A tyrosine, the only aromatic residue in the site, lies on a strand beside helices rich in lysine and arginine. This surface belongs to the target, a RelE family toxin of a type II toxin-antitoxin system from Mycobacteriales, and the binder is a 113-residue nanobody. All structures and outcomes here come from computation, not experiment.

Target sequence: MGLAPDDPRYKIEYERSALAELKRVEPVSQRKAIADAIRDLRFEPRPDGCTKLSGRSGYRIRIGGYRVIYLIDDQADVVTVTMVGNRGAIYKRRN

Starting nanobody: DVQLQASGGGSVQAGGSLRLSCVASQNISGIATVGWYRQVPGSQRERVALIVVDDPTYAGSVEGRFTISRDNAKNSIYLQMNNLKPEDSAVYYCRAEYRYDYWGQGTQVTVSS

The predicted pose of the binder on its target:
């Protein structure tokens, strides 16, 4: 097998609830945009525009009106998506 | 570890159809990205089709002719290949993208004109 020249360092995994949240995003174009942004974290988990969360572990990126909350494990080379939601939904669940 | 077993390859005339199957040894419903790649000798593997979350994406050369699907109850990933062309001849590999990349062993597709 030939190696891809740009193999990513990180792998993506989802908490079950986060994957379920993403599957419910409408329209499909918005779900694809969020999924693509998450897959880009495989190459750079701290992109420009990410926010390190205050008072807890993790990071947030924004895609349109949606937020993705995730954890980075630099030793295991894993990004774990813990929440996907619009701004209102994320505030309700965090409170 | 997850093992992937690919099958369904074979020889067909141009314009024909094949359906590839990939069965996982364990439950893969929590794996968001699964798909098919192909490789001709001397080239890198190229993406053919992925399901990302629930949404299929295709290489431009196969769009409209190939359809990817998954059946989580059967731990299986499928590739329906219609209107096959000689350029589609390759070894086809299924893949599950997770903490480790899981790859099938490949199944040969040969399309003759």
């Amino acid at each position: 097998m030939g190696l891809a020249p740009d193999d990513p360092r990180y792998k993506i995994e989802y908490e079950r609830s986060a994957l379920a949240e993403l599957k419910r995003v409408e329209p499909v174009s918005q779900r694809k945009a969020i999924a693509d942004a998450i897959r880009d974290l495989r190459f750079e988990p701290r992109p420009d525009g990410c926010t390190k969360l205050s008072g807890r572990s993790g990071y947030r990126i924004r895609i349109g009106g949606y937020r993705v909350i995730y954890l980075i494990d630099d030793q295991a080379d894993v990004v774990t998506v813990t929440m996907v939601g619009n701004r209102g939904a994320i505030y309700k669940r965090r409170n | 570890d997850v093992q992937l077993q690919a099958s369904g390859g074979g020889s067909v005339q141009a314009g024909g159809s094949l359906r590839l199957s990939c069965v996982a040894s364990q439950n893969i419903s929590g794996i968001a990205t699964v798909g098919w790649y192909r490789q001709v000798p001397g080239s890198q593997r190229e993406r053919v089709a992925l399901i990302v979350v629930d949404d299929p994406t295709y290489a431009g050369s196969v769009e409209g002719r190939f359809t990817i699907s998954r059946d989580n109850a059967k731990n299986s990933i499928y590739l329906q290949m219609n209107n096959l062309k000689p350029e589609d001849s390759a070894v086809y590999y299924c893949r599950a993208e997770y903490r480790y990349d899981y790859w099938g062993q490949g199944t040969q597709v040969t399309v003759s004109s």

Residues are numbered sequentially along each chain, not by an antibody scheme. Every swap is in the binder, and each variant is built from and compared with the reference, the best design so far.

## Positions 53 and 101

Is V53→I + D101→E predicted to enhance affinity, reduce it, or leave it alone? To reduce it sharply. In CDR2, V53 nestles against target L19, L22 and K23, while D101 in CDR3 forms a salt bridge with target K11. Both swaps preserve the chemistry but add a carbon. One fit may be too tight for that, though the variant cannot be placed reliably enough to tell.

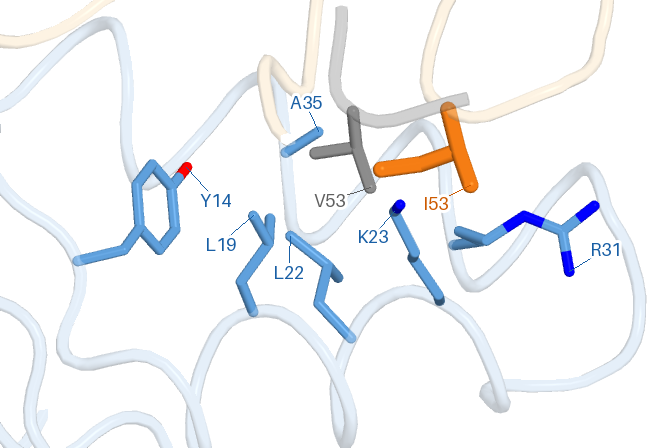
V53→I near target L19, L22 and K23, with the old side chain gray, the new one orange and target residues blue. Here and below, any dashes link polar atoms that lie close in one sampled model; the text follows the consensus of the predictions, so the two can differ.

## Positions 97 and 101

Should E97→D + D101→W count as a gain-of-binding variant? No, predicted binding falls steeply. In the reference, E97 of CDR3 pairs with target R39 and R42, and D101 with target K11. The variant's placement is uncertain, but shortening one acid and removing the other plausibly weakens the match to this basic surface.

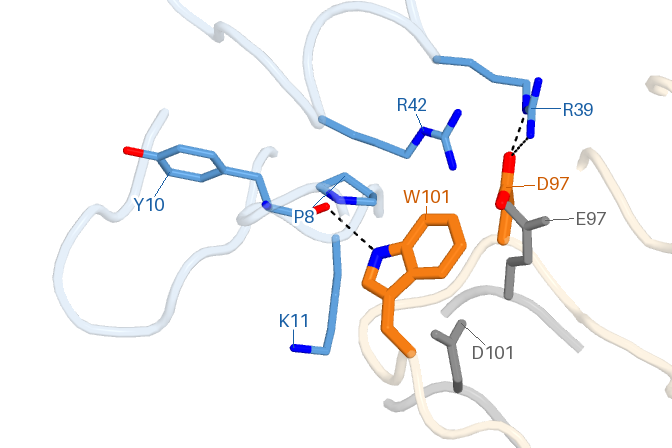
E97→D + D101→W with target K11, R39 and R42.

## Position 33

What is the expected outcome of T33→Y? Probably much weaker binding. T33 in CDR1 only grazes target R39, and with tyrosine no dependable complex emerges. The ring may be hard to accommodate in this version of the loop.

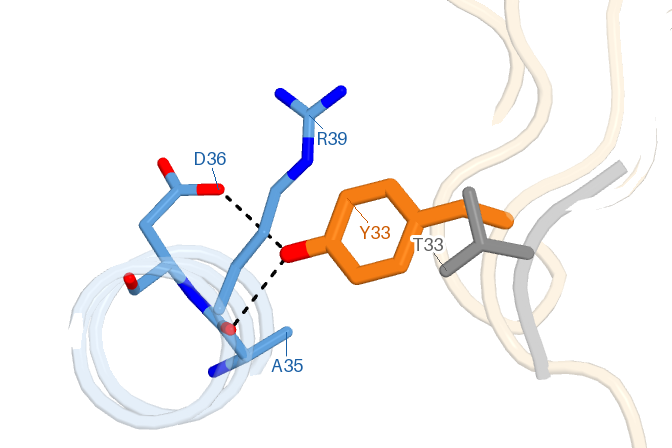
T33→Y beside target A35, D36 and R39.

## Positions 32 and 97

Suppose A32→S + E97→R were introduced: what would happen to binding? It is predicted to weaken greatly. A32 in CDR1 rests against target Y14, the site's tyrosine, and E97 pairs with target R39 and R42. Serine makes a nonpolar contact more polar, and arginine would face like charges. Either could hurt, but the new contacts are unresolved.

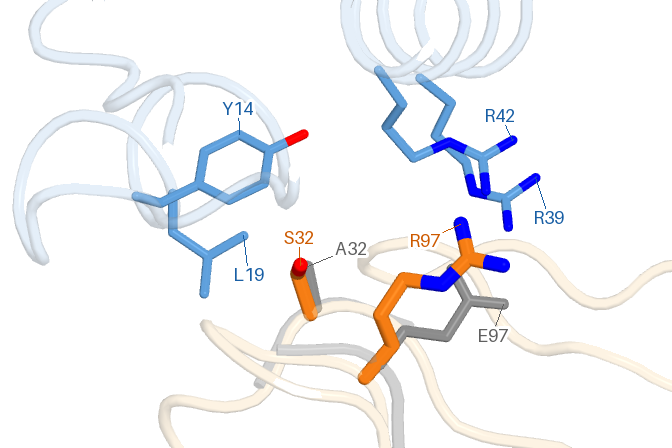
A32→S + E97→R laid onto the earlier design's pose, with target Y14, R39 and R42.

## Positions 29 and 52

How would you classify S29→V + V52→A? As strongly affinity-reducing in the prediction. S29 in CDR1 skims target L19 and K23, and V52 in CDR2 leans on target R39. Alanine offers that arginine less surface, but without a trustworthy structure neither swap can be singled out.

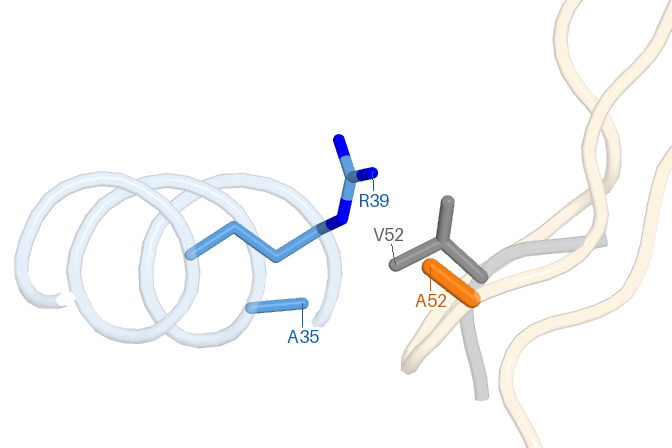
V52→A laid onto the earlier design's pose, with target A35 and R39.

## Positions 30 and 55

Does G30→L + D55→L gain binding? Yes, the predicted gain is large. G30 in CDR1 hardly reaches target L19, whereas leucine lies against target R16. In CDR2, L55 gives up the aspartate's salt bridge to target R31 but contacts both R31 and K32. Binder D54 takes over that bridge and loses its packing against target K23.

Arginine and lysine have hydrocarbon stems beneath their charges, which may be why leucine suits them. Both swaps enter the reference.

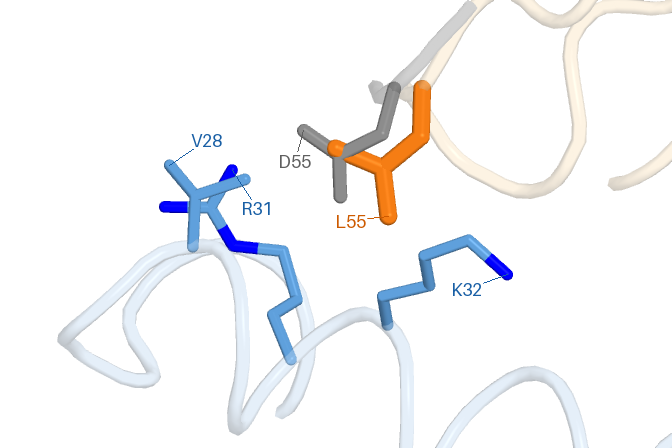
D55→L with target V28, R31 and K32.

## Positions 29 and 33

What should we expect from S29→F + T33→Y? Greatly diminished binding, by prediction. In the new reference, T33 hydrogen-bonds to target R39 and S29 brushes target L19. The added rings may crowd CDR1, although the modelled complex is too uncertain to show it.

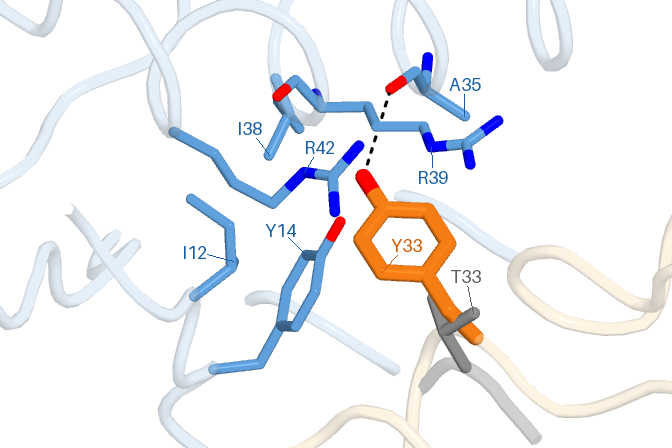
T33→Y among target I12, Y14, I38 and R39.

## Positions 29 and 32

If the binder carried S29→F + A32→P, how would it fare? Modelled binding would be much weaker. S29 sits at the fringe of target L19 and A32 against target Y14, and the variant finds no convincing placement. Phenylalanine adds bulk while proline restricts the backbone, and this pair cannot separate the effects.

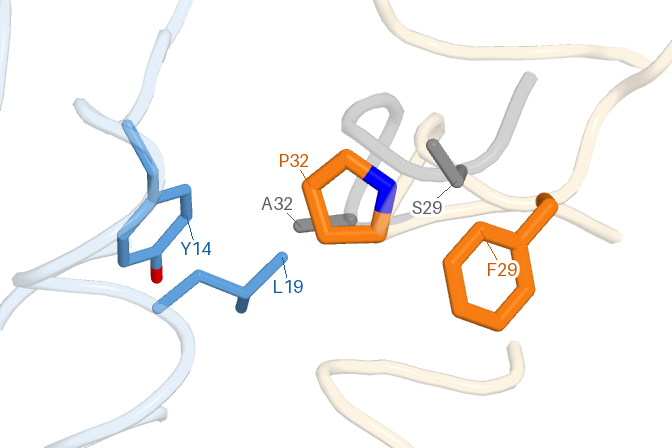
S29→F + A32→P near target Y14 and L19.

## Positions 32 and 98

Is A32→P + Y98→D affinity-enhancing, affinity-reducing or neutral? It is predicted to enhance affinity. P32 keeps the contact with target Y14, and binder V53 now reaches that ring too. In CDR3, D98 loses the tyrosine's contact with target E13 and only skirts K11 and I12. Binder E97 loses its bridge to target R39 and settles against target K11, which also has the like-charged binder R95 nearby.

Both swaps are carried forward. Since proline is accepted here, S29→F becomes the likelier culprit in the previous variant.

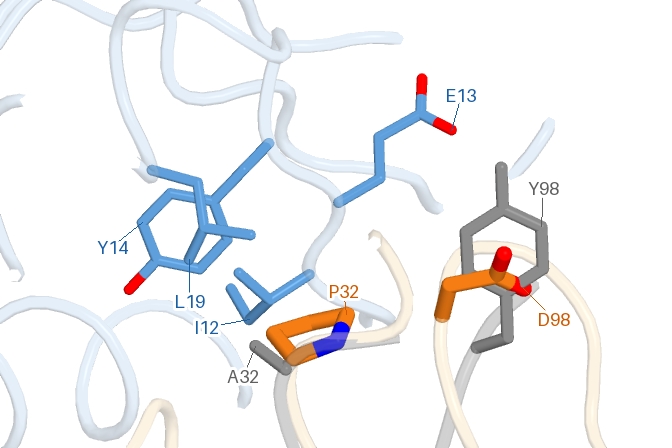
A32→P + Y98→D with target I12, E13 and Y14.

## Position 33

Is T33→Y a gain-of-binding swap on this reference? Yes, computed binding improves. Threonine's hydrogen bond to target R39 gives way to a ring that lies against both I12 and R39, and Y33 joins the reference.

The same swap fares badly in the starting design, so its effect depends on context. The neighbouring L30 and P32 may position the loop so that the ring fits.

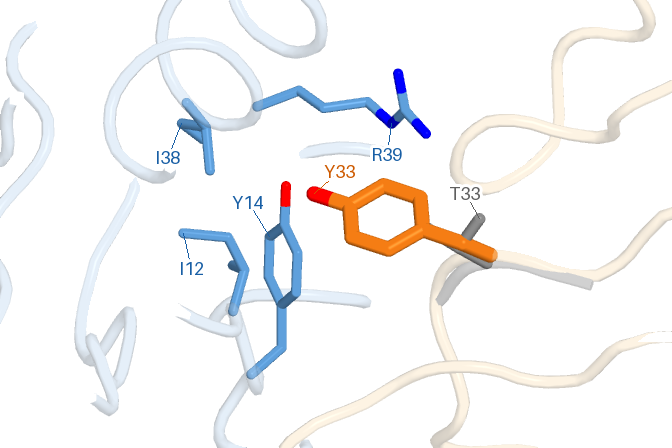
T33→Y with target I12, Y14, I38 and R39.

## Positions 97 and 99

What is the likely result of E97→W + R99→Q? A large predicted loss of binding. E97 forms a salt bridge with target K11, while R99, also in CDR3, bridges to target E13 and touches V78. No reliable arrangement is found for the variant, but removing both charges probably costs CDR3 its hold on this strand.

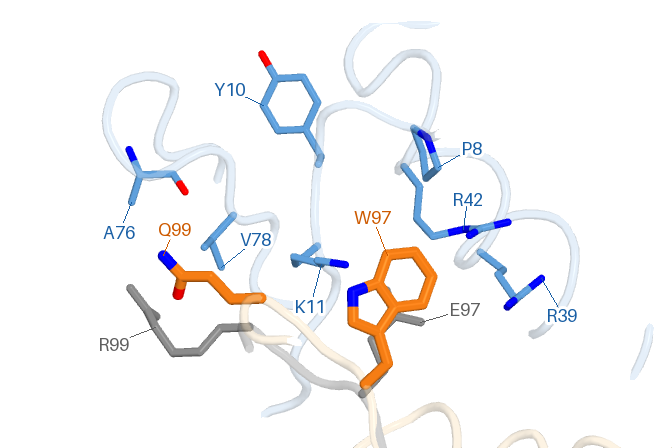
E97→W + R99→Q laid onto the earlier design's pose, with target K11, R39 and V78.

## Position 55

Suppose L55→D restored the original residue: what would happen? Predicted binding would hardly change. D55 regains its bridge to target R31 and still touches K32, while binder D54 switches from target R31 to K23. The arrangements seem interchangeable, which points to G30→L as the main source of the earlier gain. The reference keeps L55.

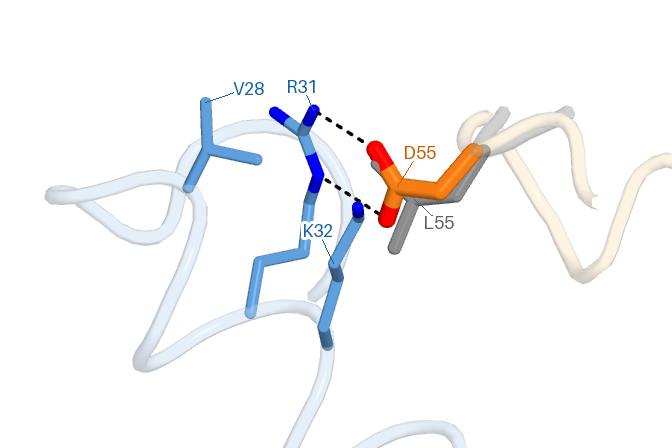
L55→D with target V28, R31 and K32.

## Positions 98 and 100

Which class fits D98→S + Y100→R? Neutral, as far as computed affinity goes. Like aspartate, S98 only brushes target K11 and I12, adding a faint touch on E13. Position 100, also in CDR3, makes no lasting contact with either side chain. Neither swap is kept.

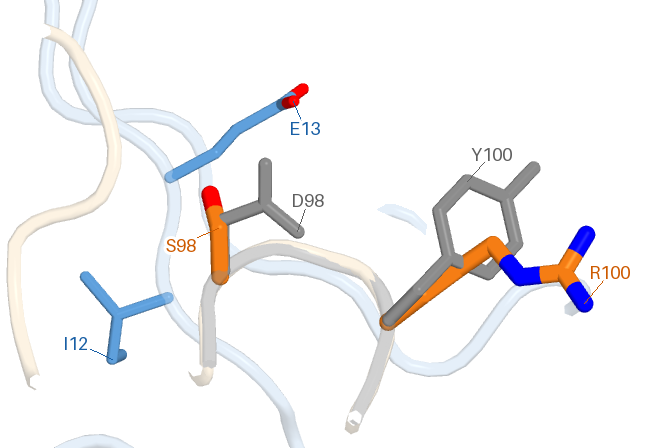
D98→S + Y100→R near target I12 and E13.

## Position 50

Should L50→E be considered a gain of binding? No, the prediction is neutral. L50 in CDR2 scarcely meets target R39, whereas glutamate forms a salt bridge with it, as binder E97 now does too. Binder V52, however, loses its contact with that arginine. This loss, or the cost of stripping water from the charges, may cancel the benefit, and L50 stays.

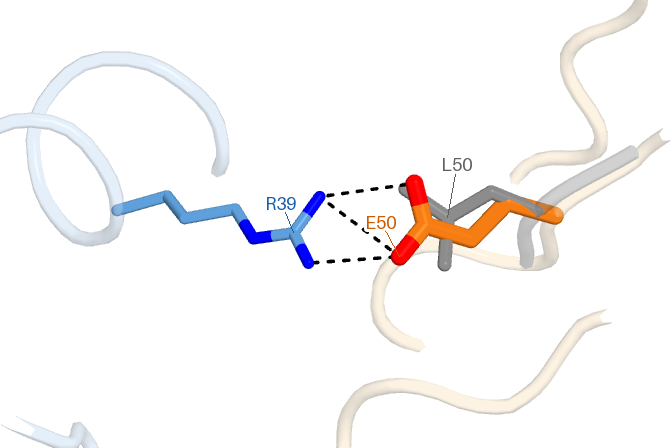
L50→E beside target R39.

## Position 32

What outcome would you expect from P32→S? Modelled binding drops sharply. Serine still lies against target Y14, so the contacts alone do not explain the drop. Proline may hold CDR1 in shape or offer the aromatic ring a better nonpolar face.

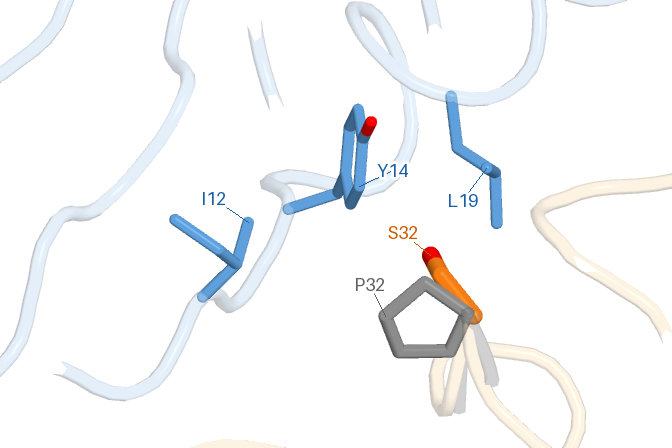
P32→S with target I12, Y14 and L19.

## Position 54

What would happen if D54→G were introduced? Binding is expected to weaken. The salt bridge to target R31 disappears, and glycine makes no steady contact in its place. Binder Y33 gains a hydrogen bond to target Y14 and binder E97 a bridge to target R39, apparently too little to compensate.

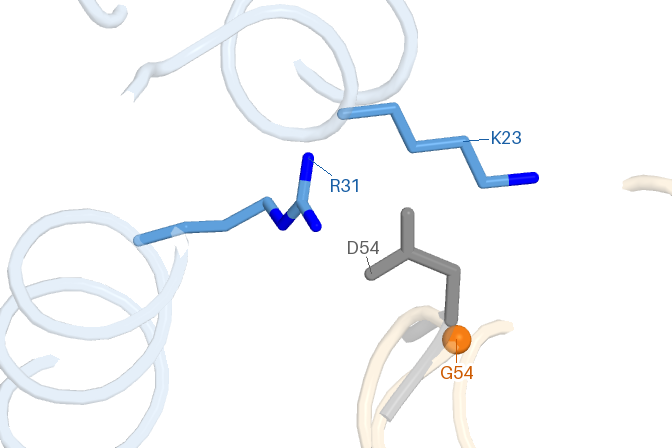
D54→G near target K23 and R31.

## Position 33

Does Y33→W enhance affinity, reduce it, or neither? It reduces predicted affinity greatly. Tryptophan keeps the contacts with target I12 and R39 and even reaches R42, so lost contacts are not the explanation. The larger ring may strain the fit.

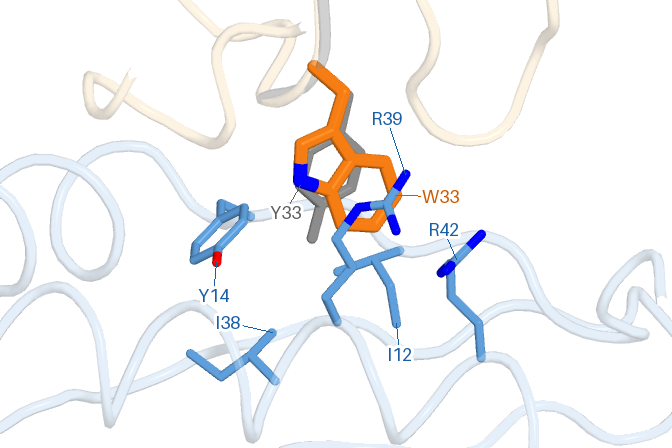
Y33→W with target I12, R39 and R42.

## Position 30

Is L30→K a gain-of-binding variant? No, it suffers a large predicted loss. Leucine lies along target R16, but lysine leaves it and only grazes target L19, plausibly because the positive charges repel. New links from binder Y33 to target Y14 and from binder E97 to target R39 do not rescue it.

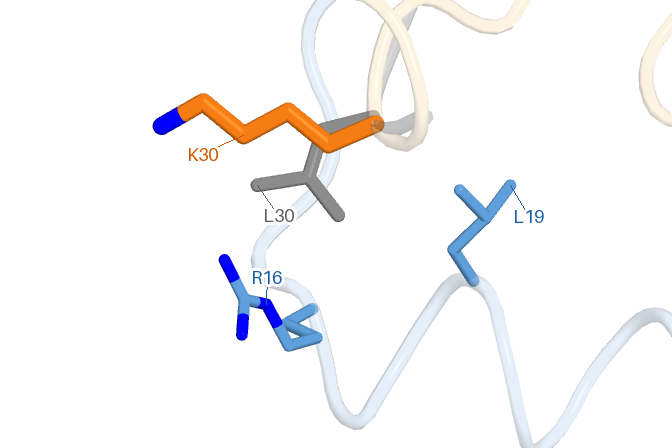
L30→K near target R16 and L19.

## What the target favors

The best design overall carries G30→L + A32→P + T33→Y + D55→L + Y98→D. It is predicted to bind far better than the start, and its interface is modelled with confidence.

Final sequence: DVQLQASGGGSVQAGGSLRLSCVASQNISLIPYVGWYRQVPGSQRERVALIVVDLPTYAGSVEGRFTISRDNAKNSIYLQMNNLKPEDSAVYYCRAEDRYDYWGQGTQVTVSS

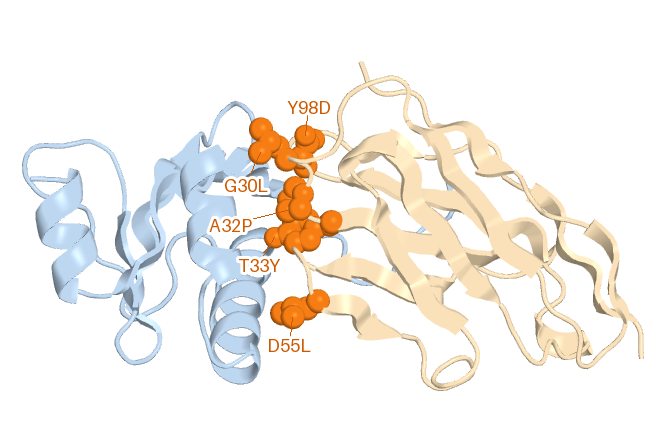
The whole final complex, with the target pale blue, the binder pale orange and side chains that differ from the start as orange spheres.

The predictions favor a closely fitted, largely nonpolar CDR1: leucine at 30 against target R16, proline at 32 against target Y14, and tyrosine at 33 across target I12 and R39. That tyrosine helps only in the design already holding the other retained swaps.

In CDR2, they favor keeping V52 against target R39, V53 among target Y14, L19, L22 and K23, and an acid at 54 for target R31. CDR3 supplies complementary charges, with E97 and D101 for target K11 and R99 for target E13. Support for these valines and CDR3 charges is less direct, since they change only in paired swaps. Positions 50, 55, 98 and 100 tolerate the alternatives tried.

The predictions disfavor lysine at 30, serine at 32, tryptophan at 33, glycine at 54 and probably bulk at 29. An extra salt bridge or a bigger ring is no guarantee of better predicted binding, and a swap rejected once can be worth retrying after its neighbours change.